The starting design was a 121-residue nanobody set against the hydrogenase maturation factor HypD from Rhodobacter capsulatus. All structures and outcomes here are computed predictions, untested by experiment. Residues are numbered sequentially along each chain, not by an antibody scheme.

Target sequence: MKFASEFRDPALAKGLLAEIARLADQIGATAEKPVHIMEICGGHTHSIFRYGLDKLIHPGIEFIHGPGCPVCVLPRARVDECIEIAGRPEVIFCTFGDAMRVPGSKLSLMQAKAAGADIRMVYSPLDALELARRNPGREVVFFGLGFETTTPSTALAIQQAAREGLANFSVFCNHITVPEPIRALLDDPYMRLDGFIGPGHVSMVIGIHPYDFIAEDYGKPLVVAGFEPTDLLQSVLMVLRQISQGRAAIENQYARVVPEHGNRVSLAAIADVYERRPSFEWRGLGEIDASGLRIRAAYRAHDAEEKFGVGYAGQRAAVEEAEGCACGAVMTGRMKPVACAQFGKGCTPEMPLGALMVSSEGACAAYWQYGGARAAE

Starting nanobody: QVQLQESGGGLVQPGGSLRLSCAASGFKFSDYAMSWVRQAPGEGREWVSSISYRGSKTYYADSVKGRFTIARDNVKNTLYLLMDSLKSDDTAVYYCAKDFYSTWEGPFDYWGQGTQVTVSS

Folding the sequences together gives this model.
Amino acid sequence: MKFASEFRDPALAKGLLAEIARLADQIGATAEKPVHIMEICGGHTHSIFRYGLDKLIHPGIEFIHGPGCPVCVLPRARVDECIEIAGRPEVIFCTFGDAMRVPGSKLSLMQAKAAGADIRMVYSPLDALELARRNPGREVVFFGLGFETTTPSTALAIQQAAREGLANFSVFCNHITVPEPIRALLDDPYMRLDGFIGPGHVSMVIGIHPYDFIAEDYGKPLVVAGFEPTDLLQSVLMVLRQISQGRAAIENQYARVVPEHGNRVSLAAIADVYERRPSFEWRGLGEIDASGLRIRAAYRAHDAEEKFGVGYAGQRAAVEEAEGCACGAVMTGRMKPVACAQFGKGCTPEMPLGALMVSSEGACAAYWQYGGARAAE
Amino acid sequence: QVQLQESGGGLVQPGGSLRLSCAASGFKFSDYAMSWVRQAPGEGREWVSSISYRGSKTYYADSVKGRFTIARDNVKNTLYLLMDSLKSDDTAVYYCAKDFYSTWEGPFDYWGQGTQVTVSS
Repeated sequence: MKFASEFRDPALAKGLLAEIARLADQIGATAEKPVHIMEICGGHTHSIFRYGLDKLIHPGIEFIHGPGCPVCVLPRARVDECIEIAGRPEVIFCTFGDAMRVPGSKLSLMQAKAAGADIRMVYSPLDALELARRNPGREVVFFGLGFETTTPSTALAIQQAAREGLANFSVFCNHITVPEPIRALLDDPYMRLDGFIGPGHVSMVIGIHPYDFIAEDYGKPLVVAGFEPTDLLQSVLMVLRQISQGRAAIENQYARVVPEHGNRVSLAAIADVYERRPSFEWRGLGEIDASGLRIRAAYRAHDAEEKFGVGYAGQRAAVEEAEGCACGAVMTGRMKPVACAQFGKGCTPEMPLGALMVSSEGACAAYWQYGGARAAE
Repeated sequence: QVQLQESGGGLVQPGGSLRLSCAASGFKFSDYAMSWVRQAPGEGREWVSSISYRGSKTYYADSVKGRFTIARDNVKNTLYLLMDSLKSDDTAVYYCAKDFYSTWEGPFDYWGQGTQVTVSS
């Protein structure tokens, strides 16, 4: 087997593949009537394509790529608001690099930088905090983008800025939550999902119990998984075992790293700094209740939306998705990236129409990078 | 806008029973795990019990297991704590708490004002 030599334990991988095939046959899963398993996290999407697990696994198992990539769900309106802030001459706008190429209504952040905005790539919110210390005459704004994996570090930077009295540091908060968009997907009557691979890194922060509703209300199994090929294969096997037994539960394959109740220190920082927004816009998914975080009034001096009167503190403009962009259909599992009319033509990593082509963890970008030979097939 | 209002506390003799209630508003109650947390005079807050958003799973501190029962009514947006076989060490202010991420162990982002339970002869 060509791919078995690339695994840390090839004998284990072969055994797992054999047992997956046995259970898939027992369930009656076929290429014509597959079992649909959503991997929520973009890191799992990347690992599946990198190791060719979608090709190695039984043809009755179909992976559906979920919305667990924060760049992928970033609305065009939020990009426009970042550019408005960054266009101010007093502002140093700090962002993670993969957000820079996300299309706004007119520009990306990368294009705004080329046009003269002071936009800097940083690797943590602490880099932005240090810039604020070194530049007391400038307004340093950090773009707070991400799920619960990144939310704690932004919270710690805000807490530190408050302790220091560092008045020229603020965050444009676009931190979002994982459970709420999954509930929105499961409420869609056209969704055909049989089970889930739960996020590994997010679950290190929030634990496994935030997913309980998936099993209890929707009757779908979810397995929190690690990122090694054998972690993913074991997790698929655990999902199939639940289906074959007619049960649905939340299981933790990644228990060596993921604590049952999450990380108390990280969660405490989140709860101190943030509150839930009543509603929040998701690119391709619309408005989802309680799915976004905003900075609490106690930290208002560090809230860029309040400081500059933009976003949810200002008047939001309605922004339509780009014509011909099918990101919503891809993200909801109704369409594969290669079925999009714009894939590889009007939508490329160099000229993305939608957010799913920007991040290497986005479904379209993963198909572009790893799926070229399969697309020709 | 989130509001949690406890009631049902009072003075009771050892071995007695009380039923606490917590009225919830300002959020979708059925989407969150809920907890009871208590604070004895001069002590820190002590977790007592948690319940899943549908009530299918319940958890108890060892100190109250077998004596207390947590329940919820998602139609009435109300959380309950039935306390039986009360002891003097159960004397505390009892708080209803919303679990921010439904982890079962907090953090809790909203609390009620509390209701006093006093167990004395």

The binder's CDR3 supplied most of the nonpolar contact. Its Phe100 lay against target Ile270, Arg276 and Leu293, while its Tyr101 hydrogen-bonded to target Glu148 and rested among Thr177, Ile206, Leu267 and Ile270. CDR2 faced an acidic helix, where binder Arg54 and Lys57 formed salt bridges with target Asp217 and Asp212, respectively. In CDR1, Asp31 paired with target Arg183.

## Mutant 1

Changing binder alanine 33 to glycine and glycine 106 to serine left the ranking about the same. Position 33 had no lasting contact in either form, and position 106 traded a graze of target Leu267 for one of Arg264. Binder Tyr32 and Tyr53 gained hydrogen bonds, but Ser56 lost its own and CDR2 shed some packing, so the shifts may have offset each other. The starting design remained the current lead.

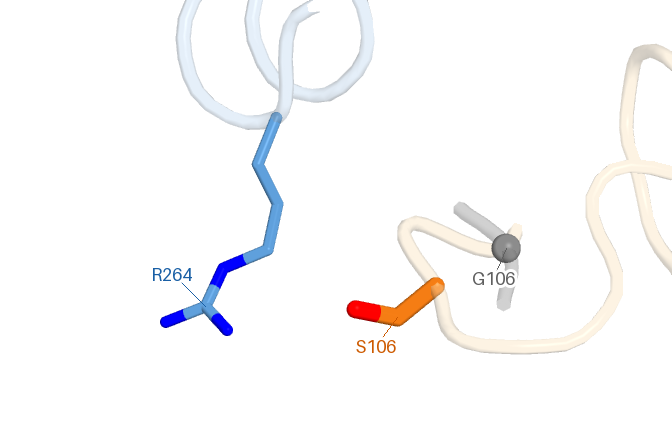
Glycine 106 to serine, with the old residue in gray, the new side chain in orange and target Arg264 in blue. These views use one predicted model apiece and draw its polar contacts as dashes; some don't hold up in repeat predictions, and the text doesn't count them.

## Mutant 2

Alanine 33 to glycine with glycine 106 to asparagine ranked about level with the current lead. The amide only brushed target Arg264 and Leu267, and Gly33 again stayed out of contact. Like serine, asparagine offered hydrogen-bonding groups without finding a firm partner, which may be why neither mutant advanced.

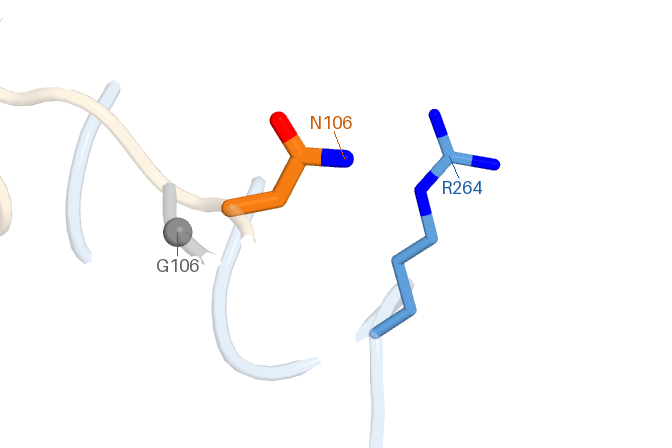
Glycine 106 to asparagine, beside target Arg264.

## Mutant 3

Pairing alanine 33 to glycine with tryptophan 104 to arginine made no real difference to the ranking. The CDR3 tryptophan had rested against target His209 and His261, whereas arginine settled on nothing. Either that ring packing mattered little, or gains elsewhere made up for it, such as new hydrogen bonds from binder Tyr53 to target Glu216 and Asp217.

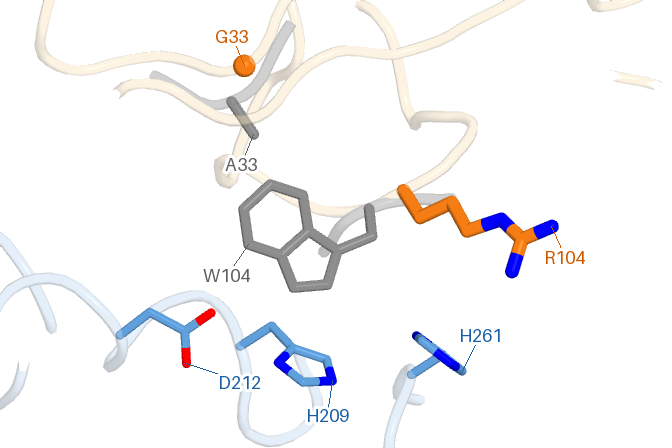
Tryptophan 104 to arginine and alanine 33 to glycine, with target His209, Asp212 and His261.

## Mutant 4

A mutant carrying alanine 33 to glycine, lysine 98 to arginine and aspartate 99 to glutamate ranked alongside the starting design, which stayed the current lead. Binder Lys98, at the base of CDR3, had sat near the like charge of target Arg276. None of the new residues engaged the target, and any relief from that repulsion did not show in the ranking.

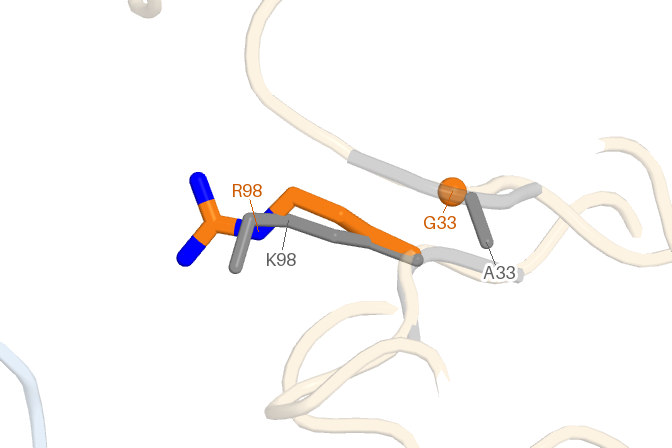
Lysine 98 to arginine and alanine 33 to glycine, with no target residue near enough to draw.

## Mutant 5

With alanine 33 to glycine and tyrosine 59 to arginine, the design ranked slightly higher and became the current lead. Neither position held a stable contact before or after. Elsewhere, binder Tyr53 gained hydrogen bonds to target Glu216 and Asp217, and binder Tyr101 reached target Pro179, while some other CDR2 contacts fell away. Similar shifts had appeared in mutants that ranked level, so the contacts do not explain this small gain.

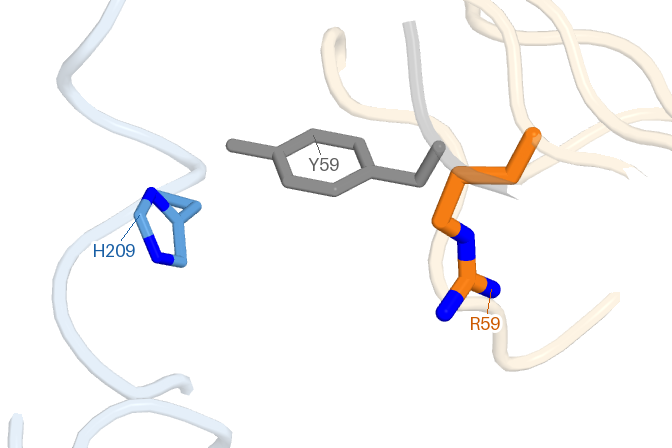
Tyrosine 59 to arginine, shown with target His209.

## Mutant 6

Reverting arginine 59 to tyrosine while changing tryptophan 104 to histidine left the rank essentially unchanged. In the current lead, Trp104 had already lost steady contact with the target, and histidine did not restore it. Position 59 also stayed clear. The salt bridge from binder Asp31 to target Arg183 disappeared without evident cost. Neither mutation was kept.

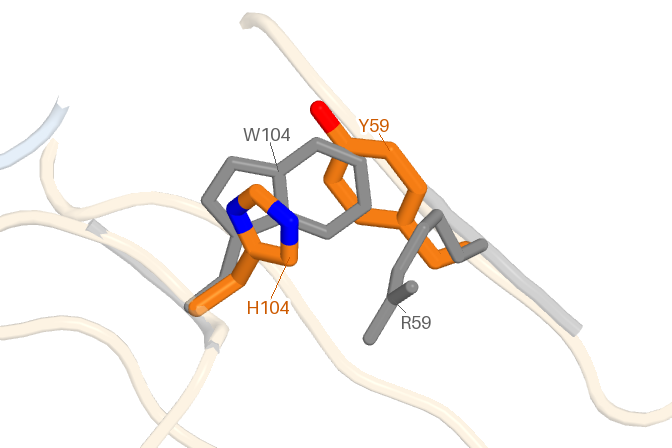
Arginine 59 to tyrosine and tryptophan 104 to histidine, with no target residue within drawing range.

## Mutant 7

Arginine 59 to tyrosine together with threonine 103 to serine ranked higher, and both were carried forward. Position 59 still made no lasting contact. In CDR3, Thr103 had pressed against target His209 and Pro210, whereas serine lay against His209 alone. Serine keeps the hydroxyl but lacks threonine's methyl branch, so it may have fitted this helix more comfortably, though this pair alone could not assign the credit. The current lead now differed from the start only by Gly33 and Ser103.

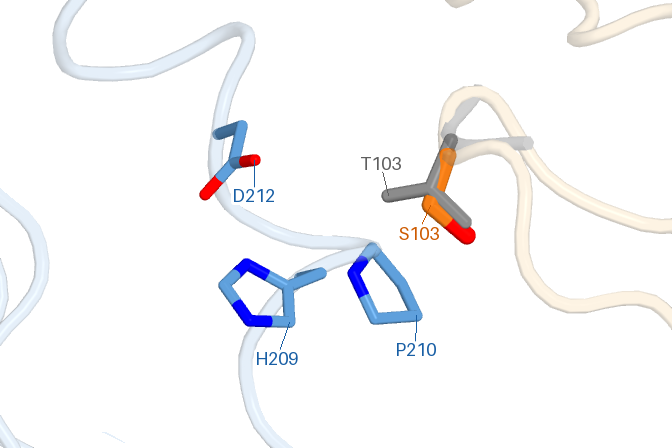
Threonine 103 to serine, with target His209, Pro210 and Asp212.

## Mutant 8

The combination of serine 102 to alanine and serine 103 to threonine ranked lower. Binder Ser102 had hydrogen-bonded to the backbone of target Pro210. Alanine, having no hydroxyl, lost that bond and merely grazed target Arg183. Threonine again met target His209 and Pro210, and binder Phe100 drew away from target Ala271. The missing bond, the restored branch or both could have been responsible.

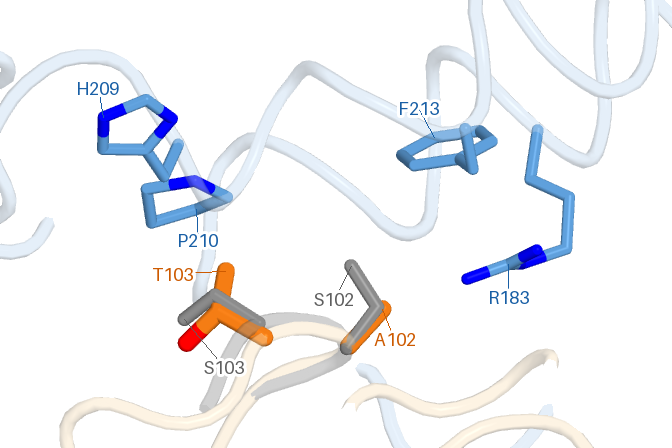
Serine 102 to alanine and serine 103 to threonine, among target Arg183, His209, Pro210 and Phe213.

## Mutant 9

When serine 103 to threonine came with tryptophan 104 to lysine, the mutant ranked lower than the current lead. Both old residues had leaned on target His209, but threonine lay against target Pro210 and lysine against target His261. Binder Glu105 also lost its packing with His209 and its hydrogen bond to His261. This suggests a poorer seating of CDR3, despite new hydrogen bonds from CDR2.

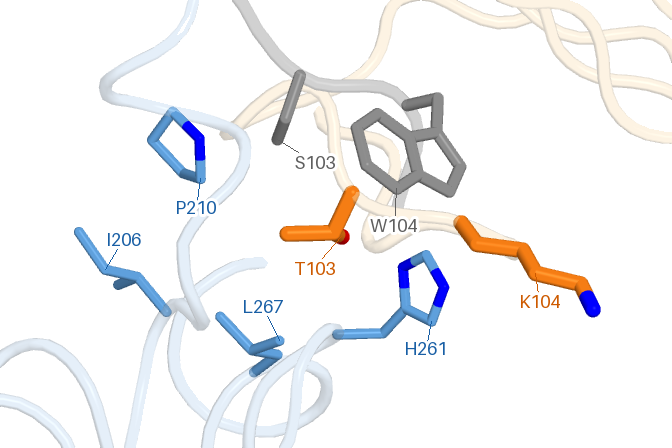
Serine 103 to threonine and tryptophan 104 to lysine, with the old binder overlaid on the new pose beside target Ile206, Pro210, His261 and Leu267.

## Mutant 10

Glutamine 1 to glutamate, serine 52 to asparagine and aspartate 84 to asparagine together ranked higher, and all three entered the current lead. Framework positions 1 and 84 had no stable contact in either form. In CDR2, Asn52 just reached target Glu216, which the shorter serine had not. So faint a touch hardly explains the gain, and no single mutation can be credited.

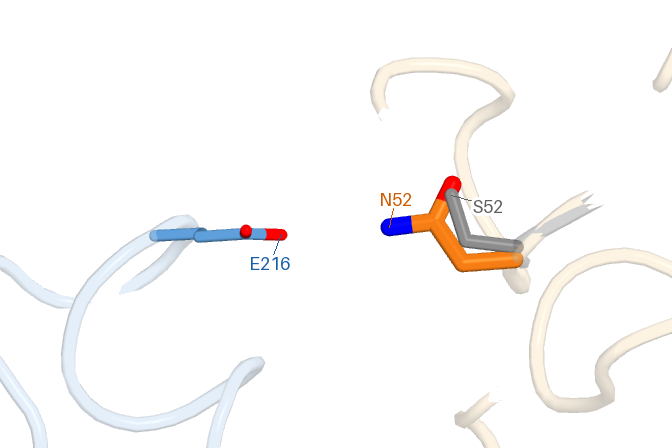
Serine 52 to asparagine, next to target Glu216.

## Mutant 11

Glutamate 43 to lysine did not appreciably move the ranking and was not kept. Neither side chain at this framework position engaged the target, which probably explains why even a charge reversal was tolerated.

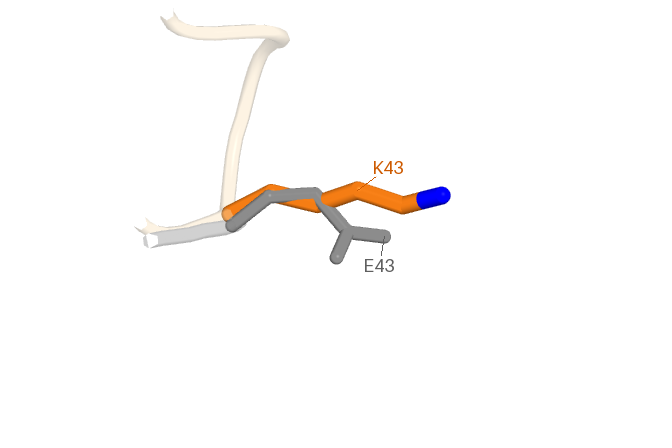
Glutamate 43 to lysine, with no target residue close enough to appear.

## Mutant 12

After the mutation of glutamine 13 to arginine, the design ranked much as before, and the current lead stood. This framework site stayed off the interface. Elsewhere, binder Tyr110 gained packing against target Glu275, while binder Glu1 came near that same negative charge.

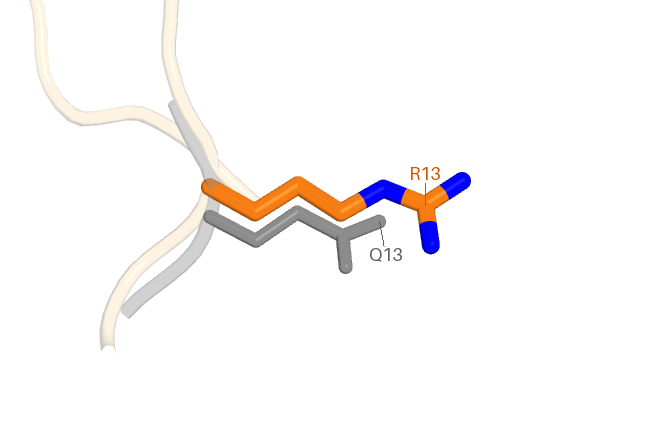
Glutamine 13 to arginine, too far from the target for any of its residues to be drawn.

## Mutant 13

On its own, serine 103 to threonine ranked lower. Threonine touched target Pro210 as well as His209, where serine had met only the histidine. Binder Lys57 lost its salt bridge to target Glu216, and binder Asp31 gained packing with target Arg183. This mutant isolated the preference for serine at position 103. A plausible reading is that the extra methyl crowded the proline and nudged the binder's pose, so more contact did not mean a better fit.

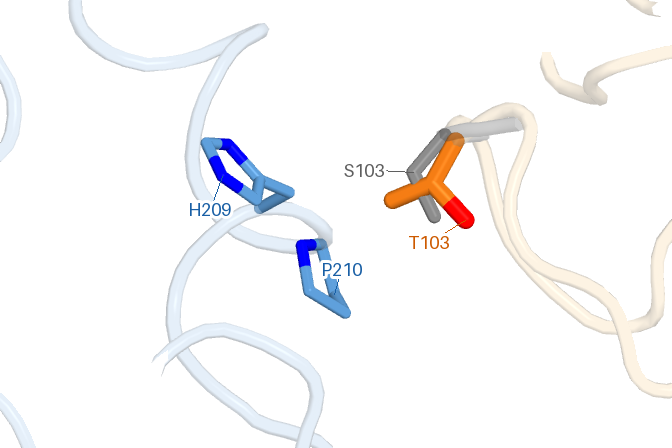
Serine 103 to threonine, facing target His209 and Pro210.

## Mutant 14

Combining glycine 44 to glutamate, leucine 79 to valine and serine 103 to threonine gave a mutant that ranked slightly lower. Neither framework position contacted the target steadily, before or after. Threonine once more added target Pro210 to its contact with His209, and binder Ser102 lost its hydrogen bond to that proline's backbone, consistent with local crowding.

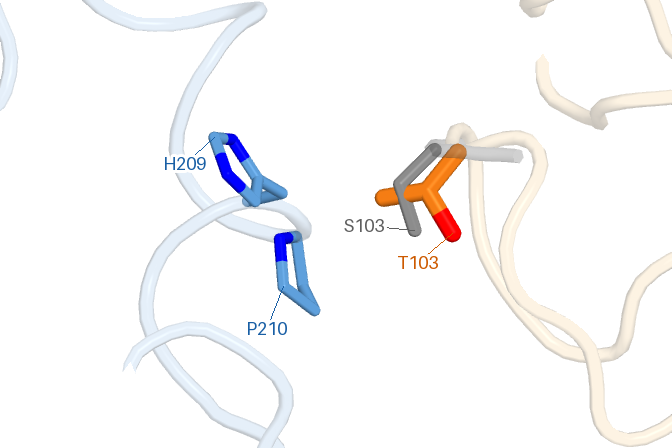
Serine 103 to threonine in this mutant, with target His209 and Pro210.

## Mutant 15

Aspartate 31 to asparagine ranked about even with the current lead and was not adopted. By this stage the CDR1 aspartate only skimmed target Arg183, and the neutral amide packed against it instead. With the original salt bridge already gone, removing the charge apparently cost little.

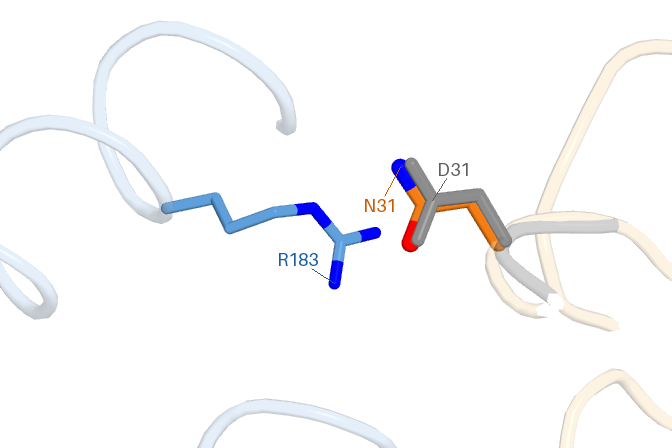
Aspartate 31 to asparagine, alongside target Arg183.

## The final design and what the target favored

Mutant 10 was the best design overall and ranked far higher than the start, with a confidently predicted interface. It carried glutamine 1 to glutamate, alanine 33 to glycine, serine 52 to asparagine, aspartate 84 to asparagine and threonine 103 to serine.

Final nanobody: EVQLQESGGGLVQPGGSLRLSCAASGFKFSDYGMSWVRQAPGEGREWVSSINYRGSKTYYADSVKGRFTIARDNVKNTLYLLMNSLKSDDTAVYYCAKDFYSSWEGPFDYWGQGTQVTVSS

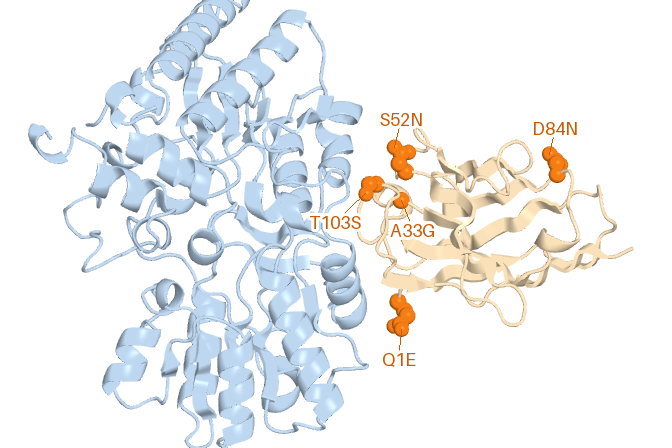
The whole final complex, with the target in pale blue, the binder in pale orange and the side chains that differ from the start as orange spheres.

The predictions favored a binder with aromatic anchors in CDR3. Its Phe100 lay against target Ile270, Ala271, Arg276 and Leu293, and its Tyr101 covered target Pro179, Ile206 and Pro210 while hydrogen-bonding to Glu148. In CDR2, positive charges at Arg54 and Lys57 and hydroxyls at Tyr53 and Ser56 complemented the target's acidic Asp212, Glu216 and Asp217. Binder Glu105 engaged target His209 and His261, and binder Pro107 met target Leu267 and Ala271. None of these binder positions was varied, so their importance is inferred from the modelled contacts.

The clearest preference was for small, unbranched serine at binder position 103, beside target His209. The predictions also leaned toward keeping Ser102, whose hydroxyl bonded to the backbone of target Pro210, although it was never changed alone. Replacements at binder positions 104 and 106 brought no evident gain, nor did charge changes at 13, 31 and 43. The side chain to avoid was threonine at 103, since every mutant that restored it ranked lower.